# Tuning a nanobody against precorrin-2 dehydrogenase

The target was a bacterial precorrin-2 dehydrogenase, or possibly one domain of it. The site was largely helical and rich in lysine and arginine, with aromatic and acidic side chains among them. The binder was a 124-residue nanobody, numbered sequentially rather than by an antibody scheme. Nothing here was made or assayed; all structures and binding effects were computed.

Target sequence: MRYYPVFLDVMGKHCLVIGGGKVGTRKAKMLFRCGAIVTAVSPVFSETLTTFAEQHPLILKKKEYDRSDIEAAFIVVATTDDKALNLRIKNDAETLNILCNISDQPEESDFLVPSVVSRGDLSIAISTNGKSPALAKKLRQDLEKEFGSEYAEFLSLMGNLREKLLHESHDPDTHRTIFEDLIQKGLLDLIRKGNTAKVDSLLYEATGKAYRMSDLIFDSQSKS

Starting nanobody: QVQLQESGGGLVQAGGSLRLSCAASGRDIGSFDMGWFRQAPGKEREFVAAVERYGSWTYYADSVKGRFTISRDNAKNTVFLQMNSLKPEDTAVYYCAGTDDGYLVIPPSDADYWGKGTQVTVSS

Each round mutated the best design so far, the incumbent, and was compared with it.

## CDR1 and the middle of CDR3

Round 1 put threonine in place of Arg27 in CDR1 and asparagine in place of Tyr103 in CDR3. Computed binding went up, and the pair was kept. Arg27 had formed a salt bridge with target Glu144 and leaned on Gln141, but also sat near the positive Arg140; threonine made no lasting contact. Tyr103 had spread across target Lys22, Thr25, Arg26 and Thr48 and hydrogen-bonded to Ser46. The smaller asparagine settled against Lys22 and hydrogen-bonded to its backbone. This round alone could not say which mutation helped.

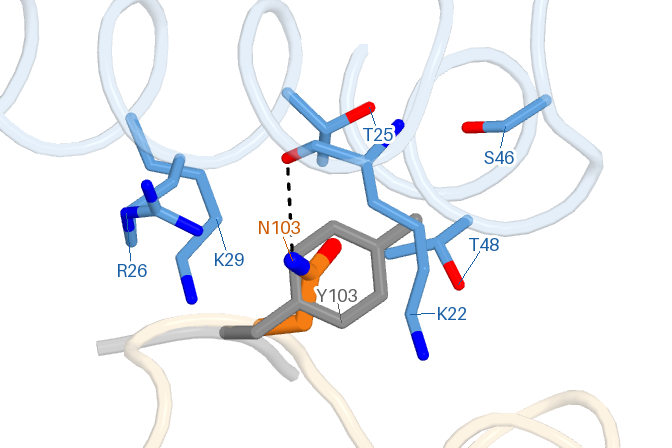
Asparagine (orange) in place of Tyr103 (gray), with target residues in blue, including Lys22, Thr25, Arg26 and Thr48. Only one of the repeated predictions is pictured each time, with dashes for its possible hydrogen bonds; the text goes by what most predictions agree on, which may be fewer bonds.

Round 2 tried aspartate in place of Gly102 in CDR3. Predicted affinity stayed about level, so the incumbent remained. Glycine had hydrogen-bonded to target Lys29 through its backbone, whereas aspartate formed a salt bridge with that lysine. Trading one polar contact for another may simply have broken even.

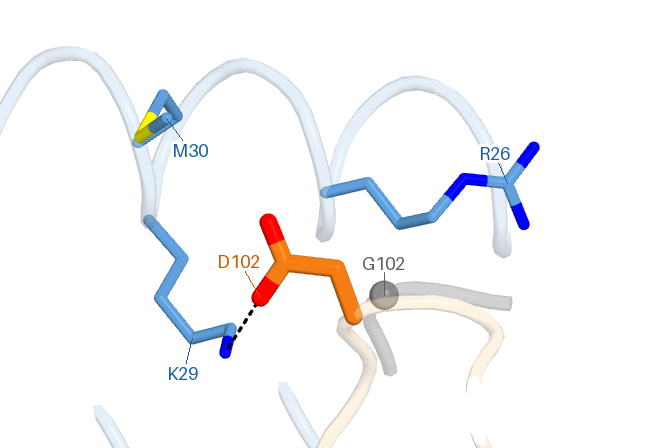
Aspartate in place of Gly102, with target Arg26, Lys29 and Met30.

With aspartate in place of Ser31 in CDR1, round 3 was predicted to bind far worse and was dropped. Serine had rested against target Glu144 and hydrogen-bonded to it. The mutant could not be placed reliably on the target. Repulsion from Glu144 was a plausible cause, at least with CDR1 as it then stood.

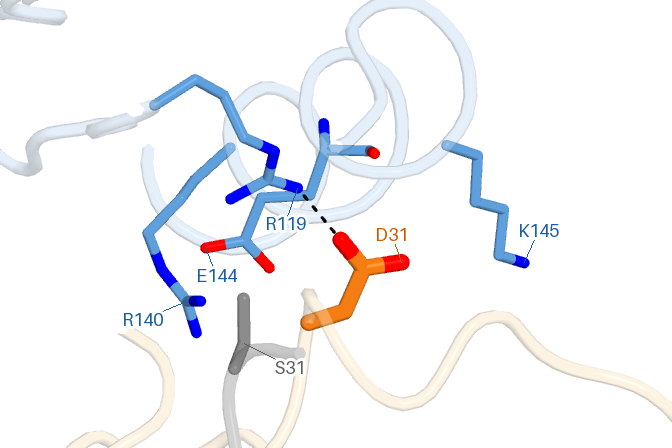
Aspartate in place of Ser31, with target Arg119, Arg140, Glu144 and Lys145.

Round 4 combined threonine in place of Ser31 with lysine in place of Asn103. The predicted effect was strongly negative, and neither was kept. No trustworthy pose emerged to show what became of the hydrogen bonds to target Glu144 and the Lys22 backbone. Lysine would bring positive charge near target Lys22 and Arg26, and threonine's extra methyl might crowd its neighbours, but the blame could not be divided.

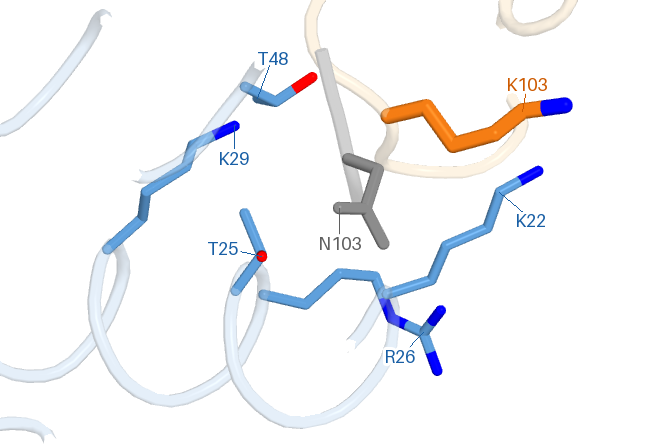
Lysine in place of Asn103, with target Lys22, Thr25, Arg26 and Lys29.

## CDR2 and the CDR1 edge

In round 5, isoleucine in place of Tyr54 in CDR2 came with aspartate in place of Gly102. The modelled interaction got weaker, and the incumbent held. Tyrosine had lain against target Arg33 and Ser118, while isoleucine reached only Arg33. Asp102 this time merely grazed target Arg26 and Lys29. Binder Asp101 gained a salt bridge to target Lys137, but Asn103 lost its bond to the Lys22 backbone and Leu104 left Lys29. Since Asp102 alone had been neutral, suspicion fell on the isoleucine or the combination.

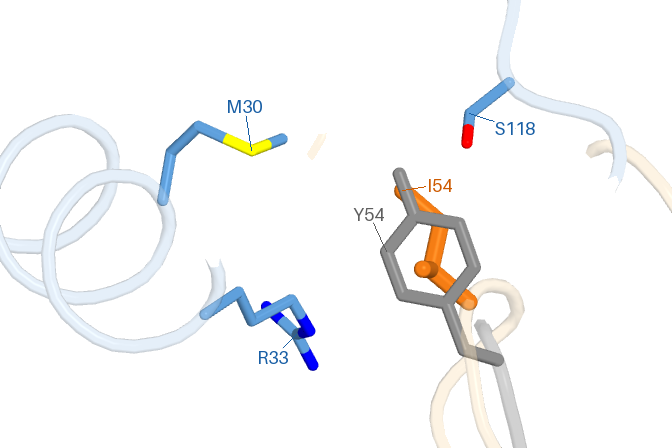
Isoleucine in place of Tyr54, with target Met30, Arg33 and Ser118.

Round 6 put arginine back in place of Thr27 and methionine in place of Gly30, both in CDR1. Predicted affinity was higher, making this the new incumbent. Neither old residue had touched the target consistently. Arginine recovered its salt bridge to target Glu144 and its contact with Gln141, still near Arg140. Methionine's long, flexible side chain lay against target Arg119 and Ser149. Either or both could have supplied the gain.

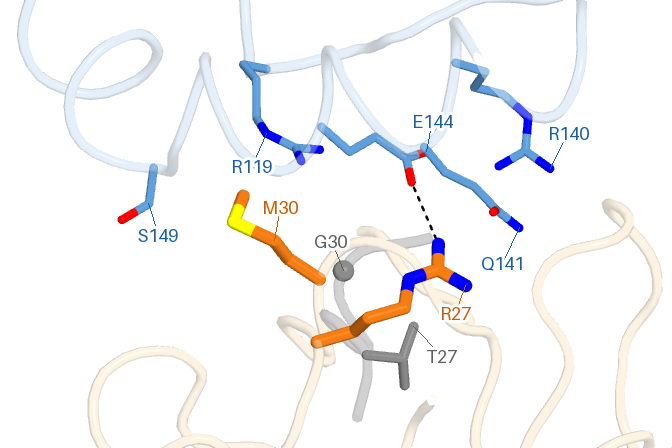
Arginine in place of Thr27 and methionine in place of Gly30, with target Arg119, Arg140, Gln141, Glu144 and Ser149.

Threonine in place of Trp57 in CDR2 was round 7. Computed binding went down sharply, so tryptophan stayed. Its broad ring had covered target Phe32, Arg33, Phe52 and His56, whereas threonine only brushed Arg33, Gln55 and His56. Binder Tyr59 also lost its packing against target His56, and Asp110 its salt bridge to Lys22. Such a short side chain probably left the aromatic patch uncovered and loosened the wider fit.

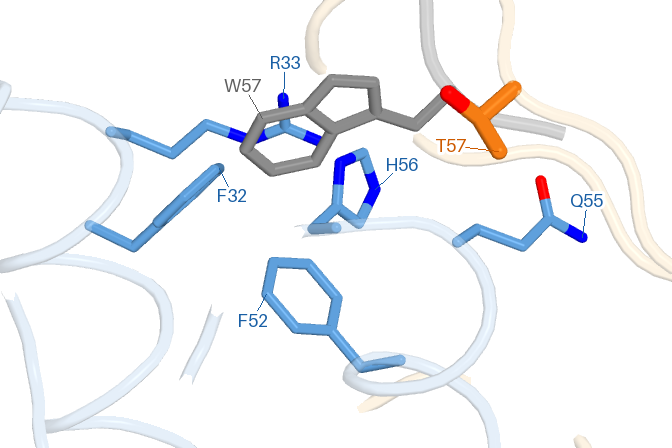
Threonine in place of Trp57, with target Phe32, Arg33, Phe52, Gln55 and His56.

Round 8 returned to aspartate in place of Ser31, now alongside Arg27 and Met30. The design was predicted to bind better and took over as incumbent. Where serine had hydrogen-bonded to target Glu144, aspartate formed a salt bridge with Arg119. It still pressed against the like-charged Glu144, and binder Tyr59 lost its packing on target His56.

The same mutation had fared very badly in round 3, and only positions 27 and 30 had changed since. Perhaps Arg27 offset the charge of target Glu144, or Met30 steadied the loop beside Arg119.

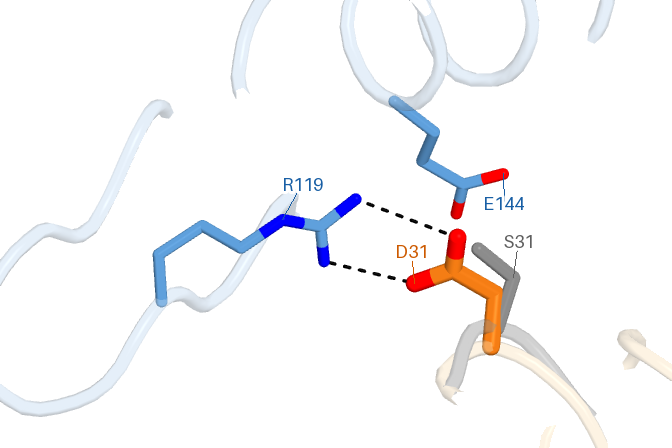
Aspartate in place of Ser31, with target Arg119 and Glu144.

## Side chains across the three loops

Round 9 restored tyrosine in place of Asn103. Predicted affinity was much lower, and asparagine was retained. The ring again covered target Lys22, Thr25, Arg26 and Thr48, but the hydrogen bond to the Lys22 backbone disappeared.

Contacts also shifted elsewhere. Binder Asp33 gained a salt bridge to target Lys29 and Asp100 a backbone bond to Arg140, but binder Arg53 approached the like-charged Arg33. Binder Trp57 left Arg33, while Thr58 and Asp101 lost backbone bonds to target Gln55 and Arg26. The bulky ring apparently disturbed the overall fit, which suggested that asparagine had driven the gain in round 1.

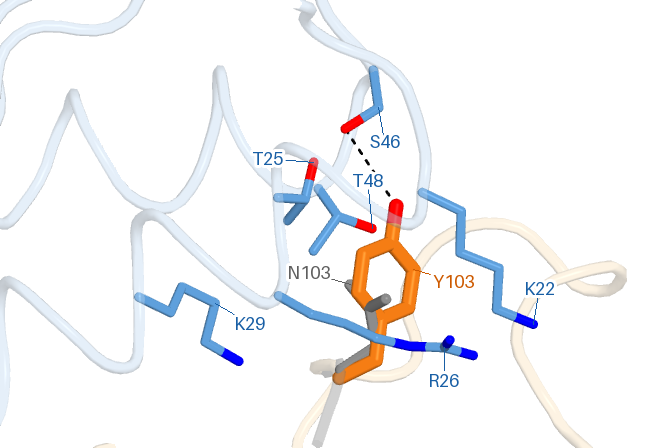
Tyrosine in place of Asn103, with target Lys22, Thr25, Arg26 and Thr48.

Round 10 paired leucine in place of Tyr54 with tryptophan in place of Tyr59, both in CDR2. The predicted effect was negative, and both were discarded. Leucine hardly reached target Arg33, where tyrosine had rested. Tryptophan kept the contacts with target Phe52 and Gln55 and added Thr51, but lacked Tyr59's hydrogen bond to His56. Either loss could have mattered.

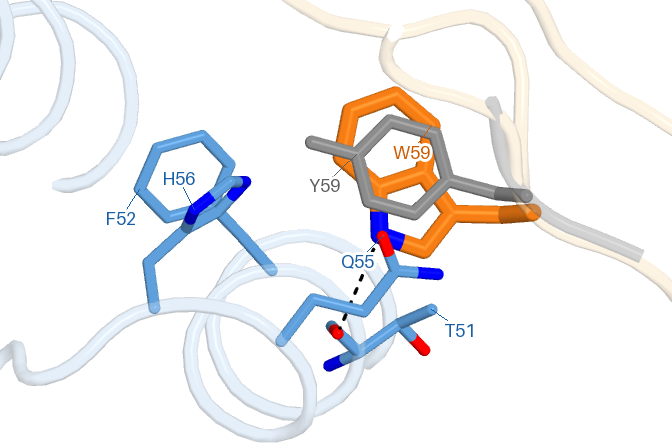
Tryptophan in place of Tyr59, with target Thr51, Phe52, Gln55 and His56.

For round 11, serine went in place of Met30 and asparagine in place of Asp31. Computed binding went down, leaving the incumbent unchanged. Serine lost methionine's contact with target Ser149 and only skimmed Arg119. Asparagine hydrogen-bonded to target Arg119 and Glu144, removing the charge conflict but also the salt bridge. Binder Ser56 gained a hydrogen bond to target Arg33 and Tyr59 regained packing against His56, while Asp100 lost its bond to Gln141. The weakened hold on Arg119 may have outweighed the gains.

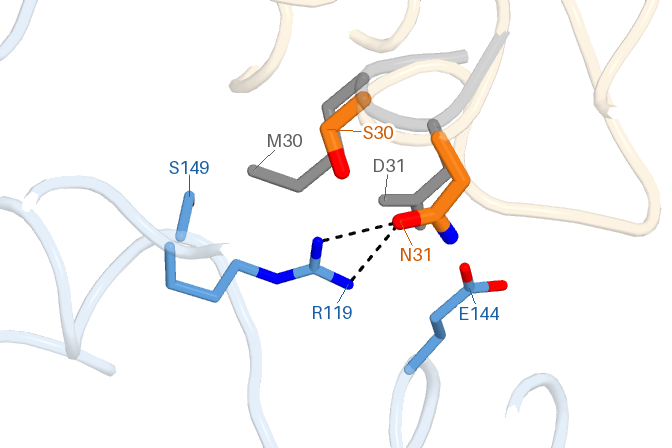
Serine in place of Met30 and asparagine in place of Asp31, with target Arg119, Glu144 and Ser149.

Round 12 tested leucine in place of Asp33 in CDR1. The modelled interaction got much weaker, and the mutation was rejected. Aspartate had only just reached target Lys29, and the mutant had no dependable pose, so the contacts did not explain a loss this large. Asp33 may have balanced the nearby positive charge or supported the loops' shape.

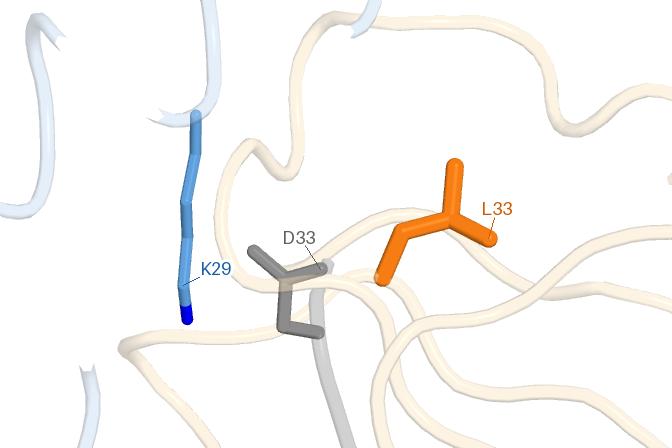
Leucine in place of Asp33, with target Lys29.

## CDR3 beside target Glu47 and Thr48

Round 13 introduced glutamine in place of Pro107. The predicted effect was positive, and the mutation was carried forward. Proline had made only glancing contact with target Glu47 and Thr48. Glutamine lay along Glu47 and hydrogen-bonded to Thr48, which proline's side chain cannot do. Binder Asp33 gained a salt bridge to target Lys29, Tyr59 packing against His56, and Asn103 a bond to the Arg26 backbone. In exchange, binder Asp101, Leu104 and Ile106 lost contacts with Arg26, Thr48 and Glu47, respectively. Removing the rigid proline may have let the loop resettle.

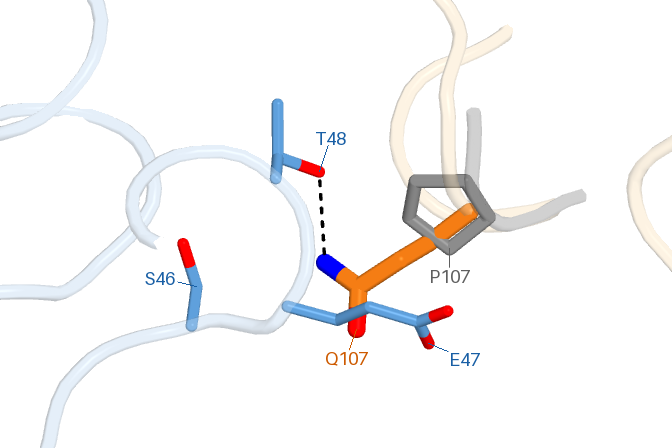
Glutamine in place of Pro107, with target Ser46, Glu47 and Thr48.

Round 14 put leucine in place of Ile106 and threonine in place of Asp110. The design was predicted to bind far worse and was set aside. Isoleucine had fitted against target Thr48 and Thr51, and aspartate had touched and hydrogen-bonded to Thr48. With no credible pose for the mutant, altered branching and lost charge both remained possible causes.

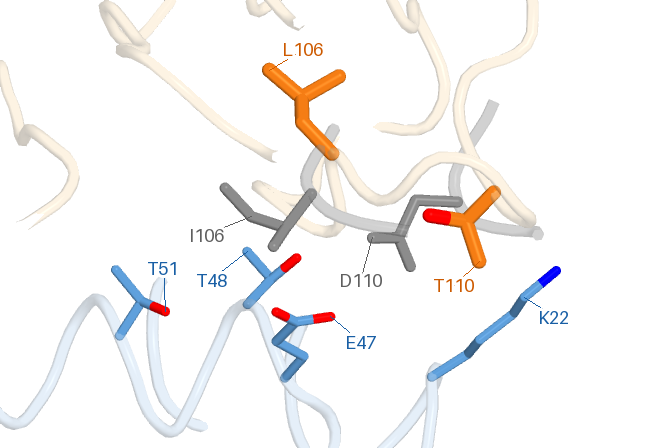
Leucine in place of Ile106 and threonine in place of Asp110, with target Lys22, Glu47, Thr48 and Thr51.

## The whole interface

The best design came from round 13 and differed from the start by Met30, Asp31, Asn103 and Gln107. Its interface was modelled with confidence, and its predicted affinity was far higher than the starting nanobody's.

Final nanobody: QVQLQESGGGLVQAGGSLRLSCAASGRDIMDFDMGWFRQAPGKEREFVAAVERYGSWTYYADSVKGRFTISRDNAKNTVFLQMNSLKPEDTAVYYCAGTDDGNLVIQPSDADYWGKGTQVTVSS

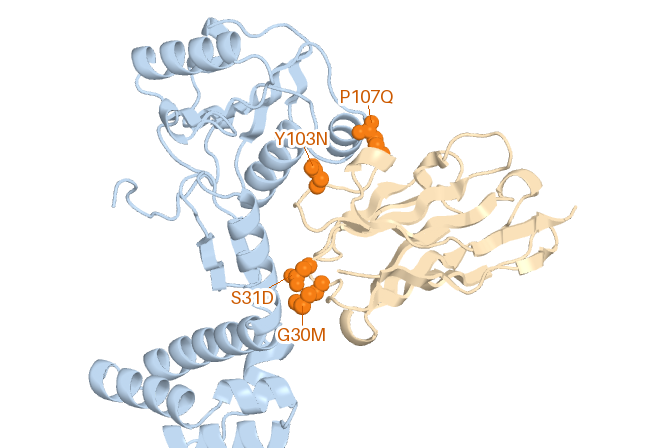
The final complex, with the target pale blue, the binder pale orange and the side chains that differ from the start as orange spheres.

The predictions favored a large aromatic at binder position 57, over target Phe32, Arg33, Phe52 and His56. Tyrosines at 54 and 59 were also preferred, though their replacements were never tested alone. In CDR3, they favored a compact amide at 103 to bond with the target backbone at Lys22 and Arg26, and a longer one at 107 to reach Thr48. In CDR1, they favored Arg27 facing target Glu144, with a long hydrophobic side chain at 30 and an acid at 31 facing Arg119. That acid helped only with Arg27 and Met30 present.

The predictions argued against shrinking binder Trp57, putting tyrosine at 103, replacing Asp33 with leucine, or changing Ile106 and Asp110 together to leucine and threonine. An acid at 102 brought no predicted benefit, so even on this basic surface a new salt bridge was not enough by itself.